Designing a minibinder for ribosomal protein bL21

The target is the bacterial large ribosomal subunit protein bL21: MEAVVRTGGKQYLIKEGDRILIEKTGSDVGTEIRFDDILMISDNKKILSDPSELKSFKVSAKVLSNDKGKKLKVFKFRRRQNSKTLNGHRQSYQTVEITSISKGKKK

The starting design is a 69-residue minibinder: GDAEFERLARIIEESSAAELYRNRREIIRMGNEAVEAEGGSPAAERRETALLRYMFARIRDALERAANQ

Structure prediction before any mutation:
Amino acid sequence: MEAVVRTGGKQYLIKEGDRILIEKTGSDVGTEIRFDDILMISDNKKILSDPSELKSFKVSAKVLSNDKGKKLKVFKFRRRQNSKTLNGHRQSYQTVEITSISKGKKK
Amino acid sequence: GDAEFERLARIIEESSAAELYRNRREIIRMGNEAVEAEGGSPAAERRETALLRYMFARIRDALERAANQ
């Protein structure tokens, strides 16, 4: 089962066990988080893309580490960054591991 | 920019559903790069989402047609 989720303004094709680098959340290392913005669920040649159906799914991940400075190349490409503040505003990222993609129980 | 989104839209429109499915990871990566080229604006994010939803719908429709054969 695969999902496409949006977090931090980017979209990721993921499956359980995948590790992805995302913009830092408010959660500490070791904390489980959920992705609320699901764009697609794919299971065995079946694709769900209707927003009403996607809302029943939950994608959970665990924060594995905090990371910094890995996206300096991205800043160079943008060049629109206010250079007067760049030195004090390093981008913070987190590596997370996808722990589950499942149809949620009724709340 | 705008040119990157137009290229992505052309790829999604001109590719077969089988090609879209096979290349979906690369196409999603291209969309993220297009958003980053515009500084990650909400408008760029909405544009990317619309293109990807269109791609997913084309793939879904093709899979459903095959299942109904």

Nothing here is measured in a lab: every structure and every outcome is a computed prediction.

Step 1. What happens when the binder changes from S to G at position 15?

Result: The modelled interface improves, and G15 joins the baseline, the best design so far. This loop position has no steady contact with the target before or after, so direct contacts don't explain the gain. Glycine may let the loop turn more comfortably.

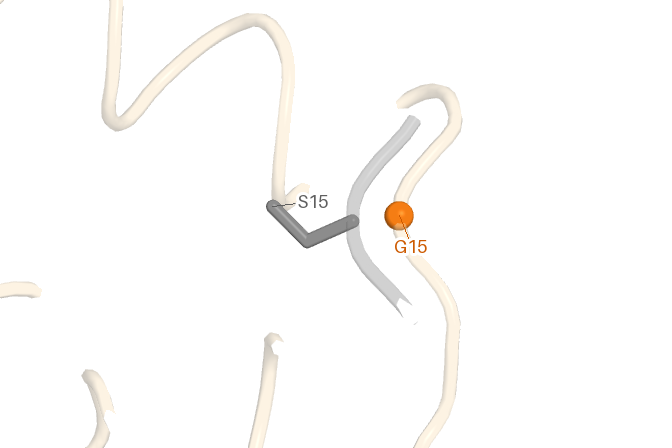
S to G at position 15, with the old binder laid onto the new pose and no target residue near enough to draw; close-ups show old side chains in gray, new ones in orange and target residues in blue. Throughout, dashed lines are the polar contacts of just the one model drawn; the text counts only contacts that most of the models share.

Step 2. What about F to L at position 5, R to M at 25 and R to Y at 53?

Result: The modelled interaction gets weaker, so the baseline stays. M25 still lies against the target's L13 but, being uncharged, loses the salt bridge to its E2. Y53 gives up the arginine's contact with target L39, while L5 finds target F77. Either loss could be responsible.

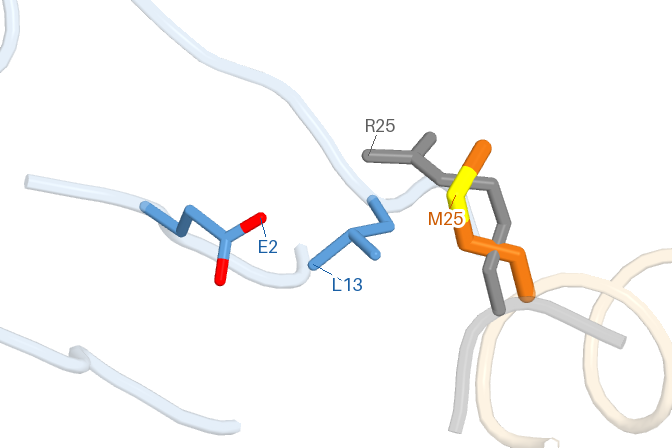
R to M at position 25, with target E2 and L13.

Step 3. How does the binder fare with E to M at position 33, V to L at 35 and L to M at 52?

Result: The modelled interface deteriorates. On the binder's second helix, position 33 makes no steady contact and 35 only grazes the target. On the third, M52 trades target Q11 for L39, and the binder's T49 loses its hold on both. That rearrangement is a plausible cause, though untested alone.

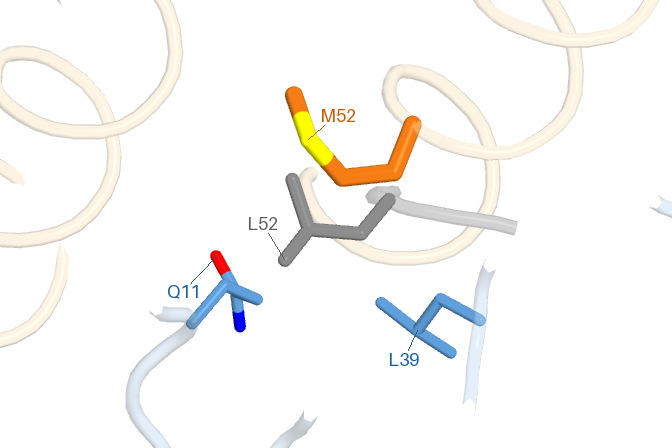
L to M at position 52, with target Q11 and L39.

Step 4. What does E to P at position 38 do?

Result: It makes the modelled interaction weaker. Neither residue has a steady target contact. Proline lacks the backbone NH that helices use for hydrogen bonding, so it may disturb the second helix.

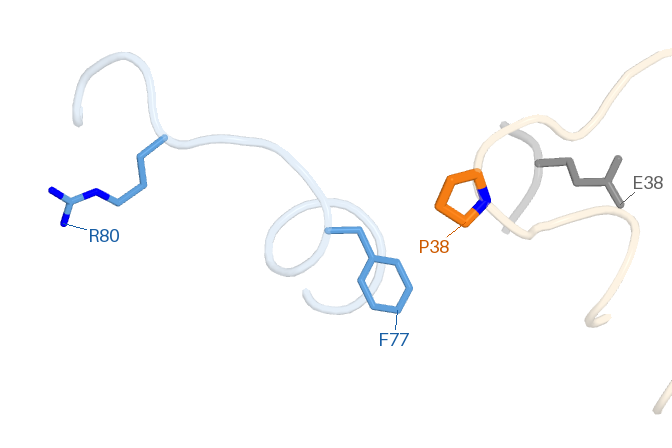
E to P at position 38, with target F77 and R80.

Step 5. What follows from E to P at position 48 and F to M at 56?

Result: The modelled interface deteriorates sharply. F56 covers a hydrophobic patch formed by the target's V4, L39 and M40, and methionine keeps only M40. P48, like the glutamate, hardly reaches target Q11, but it puts a proline inside the third helix. Both lost coverage and a strained helix could contribute.

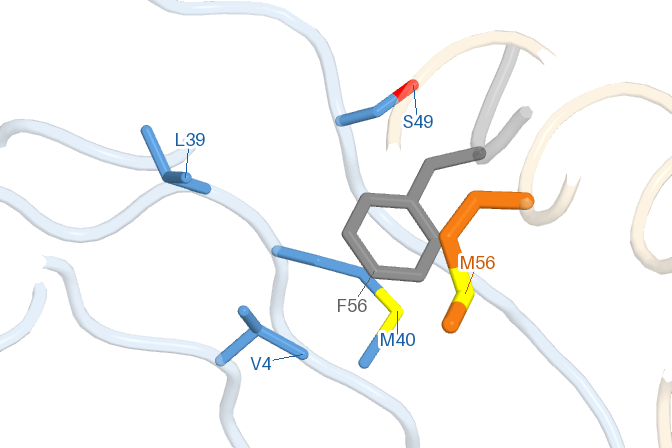
F to M at position 56, with target V4, L39, M40 and S49.

Step 6. Suppose R goes to F at position 24, and E to Y at 45?

Result: The modelled interaction gets much weaker. The binder's R24 pairs with target E2, and its E45 with target R6. The aromatic replacements still rest against the target, and F24 adds target M40, but neither can form a salt bridge. The extra packing apparently does not make up for that.

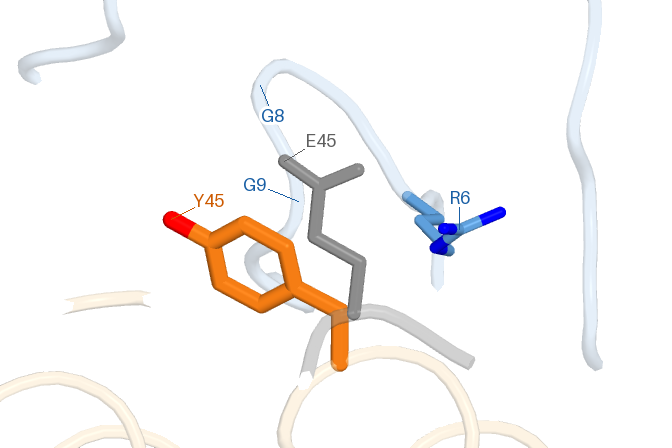
E to Y at position 45, with target R6, G8 and G9.

Step 7. What comes of G to A at position 31, E to Q at 45 and E to R at 48?

Result: This combination gives a weaker modelled interaction. Q45 stays against target G9 but loses the salt bridge to R6, while A31 and R48 only brush target Q11. Removing two negative charges and adding a positive one probably suits the area around the target's arginine poorly.

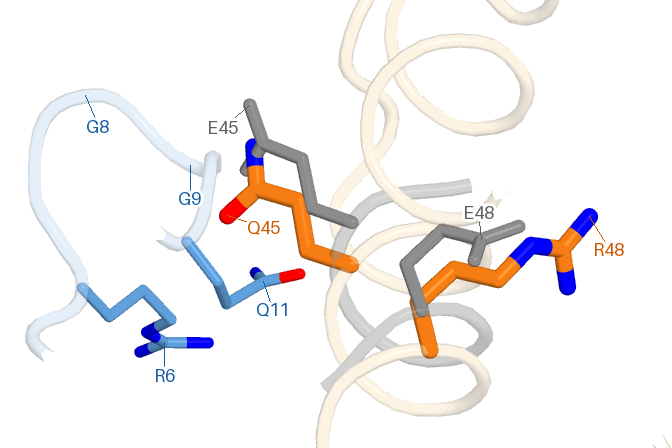
E to Q at position 45 and E to R at 48, with target R6, G8, G9 and Q11.

Step 8. Does F to D at position 5 make a difference?

Result: The modelled interface is essentially unchanged, and the baseline keeps F5. Neither side chain on this first helix holds a steady target contact, which may be why such a drastic chemical change is tolerated.

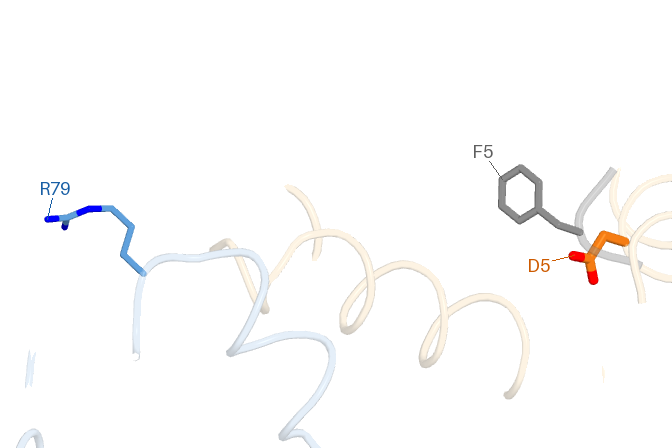
F to D at position 5, with target R79.

Step 9. What about E to M at position 38, L to F at 52 and R to Q at 60?

Result: There is a large deterioration in the modelled interface, which the contacts don't explain. M38 stays clear of the target, and F52 meets target Q11 as leucine does. Q60 keeps the arginine's contacts with target I47 and S49 and even adds hydrogen bonds to their backbone.

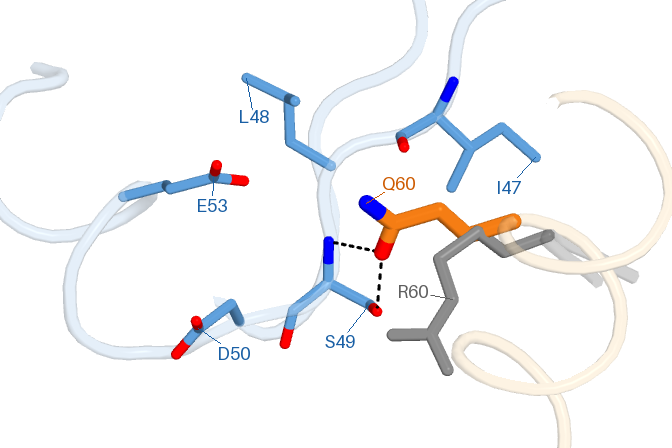
R to Q at position 60, with target I47, L48, S49, D50 and E53.

Step 10. How do E to L at position 36 and E to R at 45 play out?

Result: The modelled interaction becomes far weaker. E36 forms a salt bridge with target K10 and a hydrogen bond with target Y93, and leucine can make neither. R45 keeps touching target G9 but loses the salt bridge to R6. Stripping both acids from this basic surface is a likely cause.

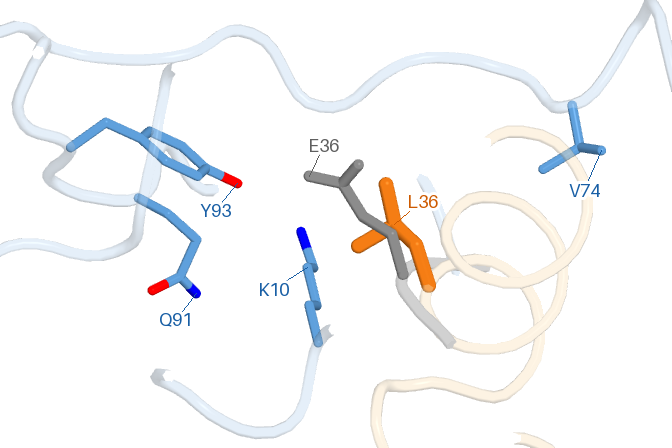
E to L at position 36, with target K10, V74, Q91 and Y93.

Step 11. What happens with E to K at position 45 and L to W at 63?

Result: The modelled interface improves, and both substitutions enter the baseline. Late in the third helix, L63 touches only target I47, whereas the broad tryptophan ring also lies against the target's K45. The binder's R53 gains a salt bridge to target D37. These gains may outweigh the salt bridge to target R6 lost at position 45, which is evidently not essential.

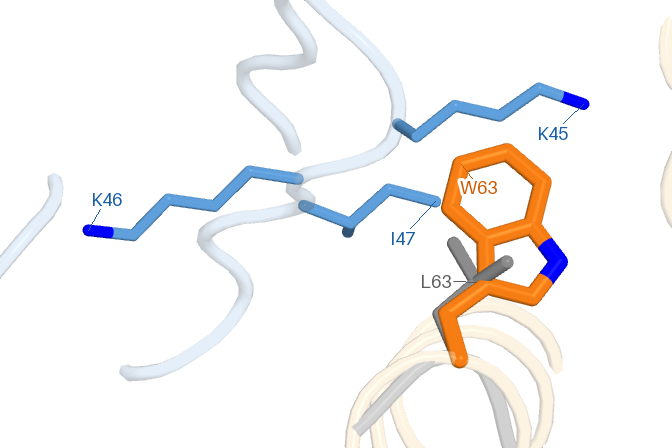
L to W at position 63, with target K45, K46 and I47.

Step 12. What is the effect of R to H at position 53?

Result: The modelled interaction gets weaker. Histidine, shorter and mostly neutral, loses the salt bridge to target D37 and only skims L39. The binder's F56 also slips off target L39. Arginine's reach and charge both seem useful here.

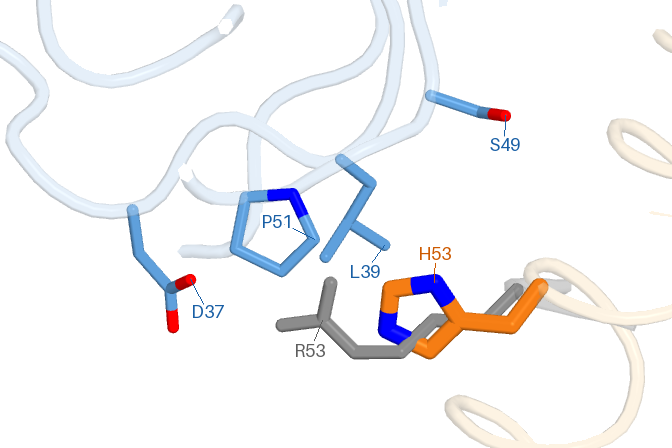
R to H at position 53, with target D37, L39, S49 and P51.

Step 13. What about D to E at position 2 and W to D at 63?

Result: The modelled interface deteriorates badly. Position 2 gives up only a faint touch on target F77. D63 scarcely reaches the target's K45 and I47, which tryptophan covers, and forms no salt bridge with the nearby lysines. This site probably rewards nonpolar surface more than complementary charge.

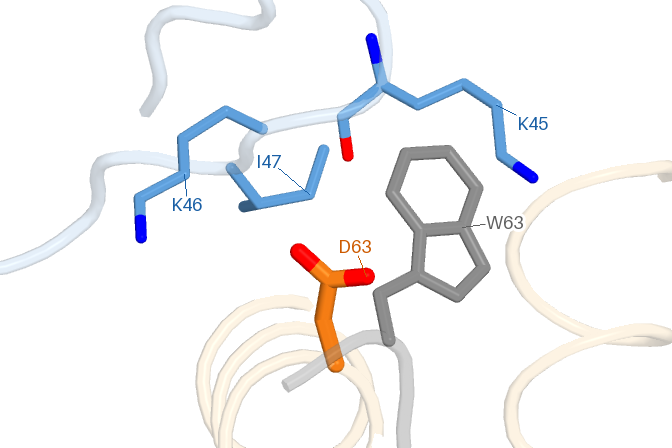
W to D at position 63, with target K45, K46 and I47.

Step 14. Where do K to L at position 45, L to F at 52 and R to K at 53 lead?

Result: They lead to a much weaker modelled interaction. The pose shifts, with L45 still beside target G9 and K53 missing the salt bridge to target D37. F52 spreads from target Q11 onto V4, L39 and M40, but the binder's I28 loses V4, and its T49 and F56 lose L39. The ring may be crowding out its neighbours.

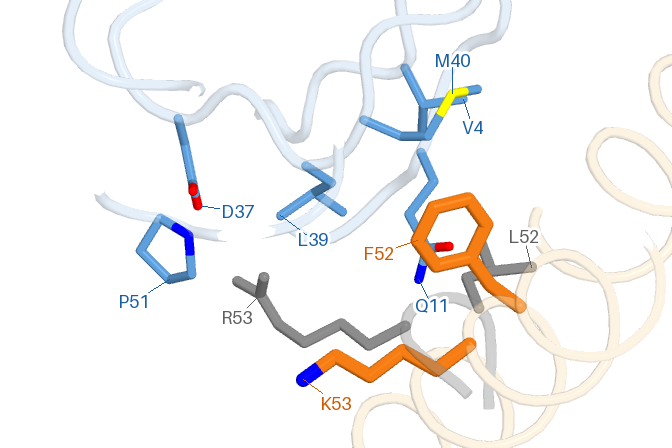
L to F at position 52 and R to K at 53, with target V4, Q11, D37, L39, M40 and P51.

Step 15. What do E to L at position 36, K to R at 45 and A to S at 57 bring?

Result: The modelled interface suffers a large deterioration. Contacts at 45 and 57 hardly change, but L36 loses the glutamate's bonds to target K10 and Y93 and its packing against V74. The binder's T49 and R53 lose contacts too. As in step 10, L36 arrives with R45, so the blame cannot be divided.

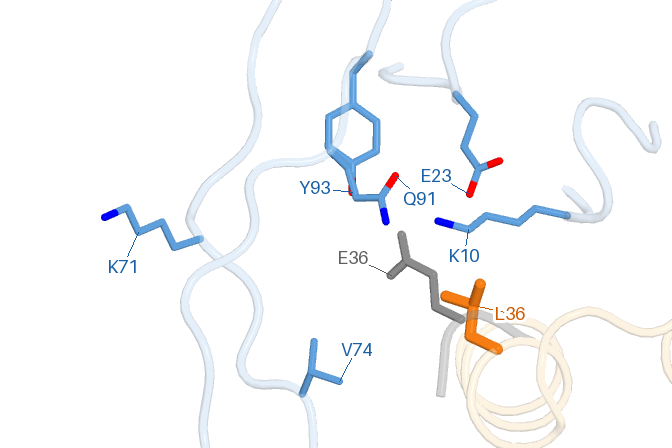
E to L at position 36, with target K10, E23, K71, V74, Q91 and Y93.

Step 16. How about F to I at position 5, I to K at 28 and E to K at 38?

Result: The modelled interaction gets far weaker, and the binder can no longer be placed reliably, so new contacts are unknown. In the baseline, F5 touches target R78, E38 has no steady partner, and I28 sits against target V4 and Q11. Putting a charge into that last, partly hydrophobic spot is the likeliest problem.

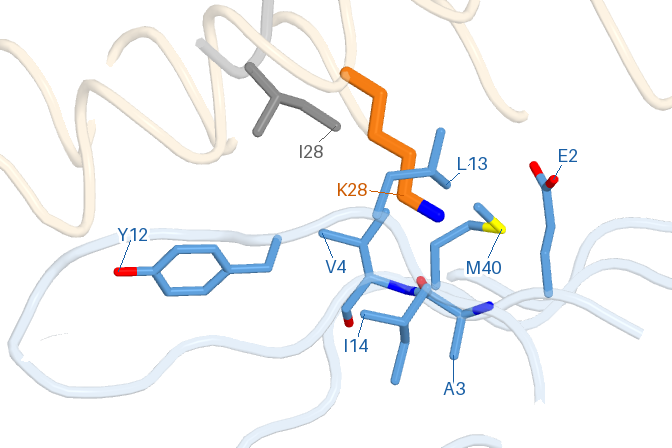
I to K at position 28, with the variant laid onto the baseline's pose, and target E2, A3, V4, Y12, L13, I14 and M40.

Step 17. What happens with K to M at position 45, E to Q at 48 and T to D at 49?

Result: The modelled interface improves, and all three are carried forward. D49 turns threonine's hydrogen bond with target R6 into a salt bridge, keeping target Q11 and L39. Q48 hydrogen bonds to both R6 and Q11, where glutamate barely reached Q11. M45 keeps target G9, lies along R6 and bonds to it through the backbone. The pose shifts, costing links to target Y93 and D37, but the closer grip on R6 seems to compensate.

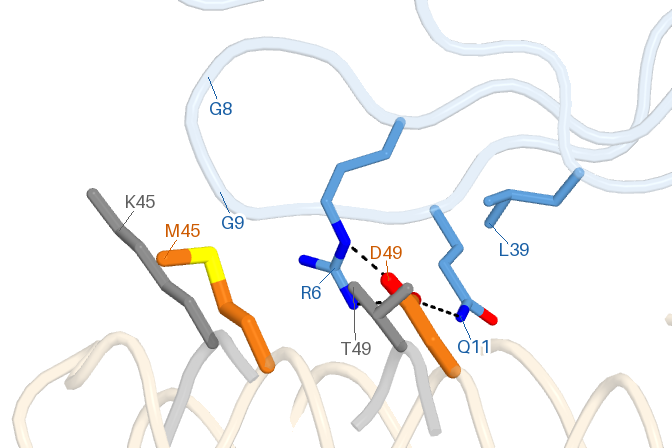
T to D at position 49 and K to M at 45, with target R6, G8, G9, Q11 and L39.

Step 18. What does D to S at position 2 change?

Result: The modelled interaction stays about the same, and D2 is retained. Neither residue makes steady contact with the target.

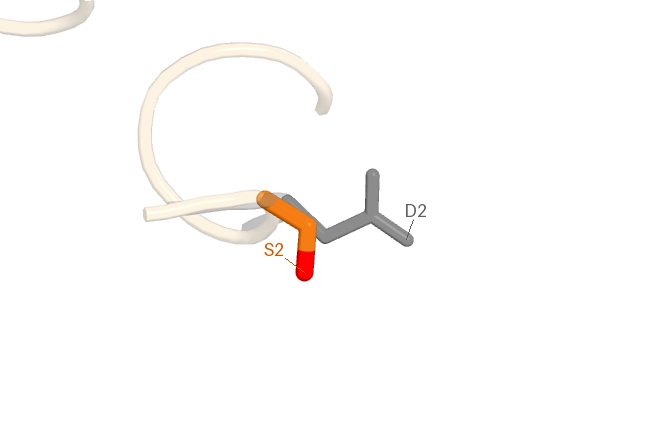
D to S at position 2, with no target residue near enough to draw.

The best design is the baseline from step 17, carrying G15, M45, Q48, D49 and W63. Its modelled interface is far better than the starting one and is predicted with confidence.

Its sequence is: GDAEFERLARIIEEGSAAELYRNRREIIRMGNEAVEAEGGSPAAMRRQDALLRYMFARIRDAWERAANQ

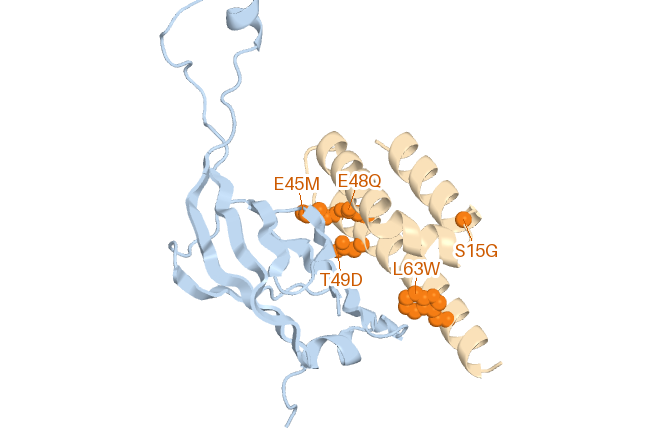
The whole final complex, with the target in pale blue, the binder in pale orange and side chains that differ from the start as orange spheres.

The predictions favor a binder that covers the target's hydrophobic V4, L39, M40 and I47 with its second and third helices. That means isoleucine at 28 and 59, leucine at 52, phenylalanine at 56 and a large aromatic at 63. Beside this core, they favor an acid at 49, an amide at 48 and methionine at 45, working together around the target's R6 and Q11. The binder's R24 pairs with target E2, R25 rests on L13, N32 meets K10 and Q11, and R60 reaches I47 and S49. Glycine at 15 and arginine at 53 are also preferred, though neither has a steady contact in the final model.

The predictions argue against proline in these helices, a charge at 28 or 63, extra bulk at 52, and trading the charged residues at 24, 25 or 36 for hydrophobic ones. Most of these warnings rest on combined substitutions, so the share of any one position remains uncertain.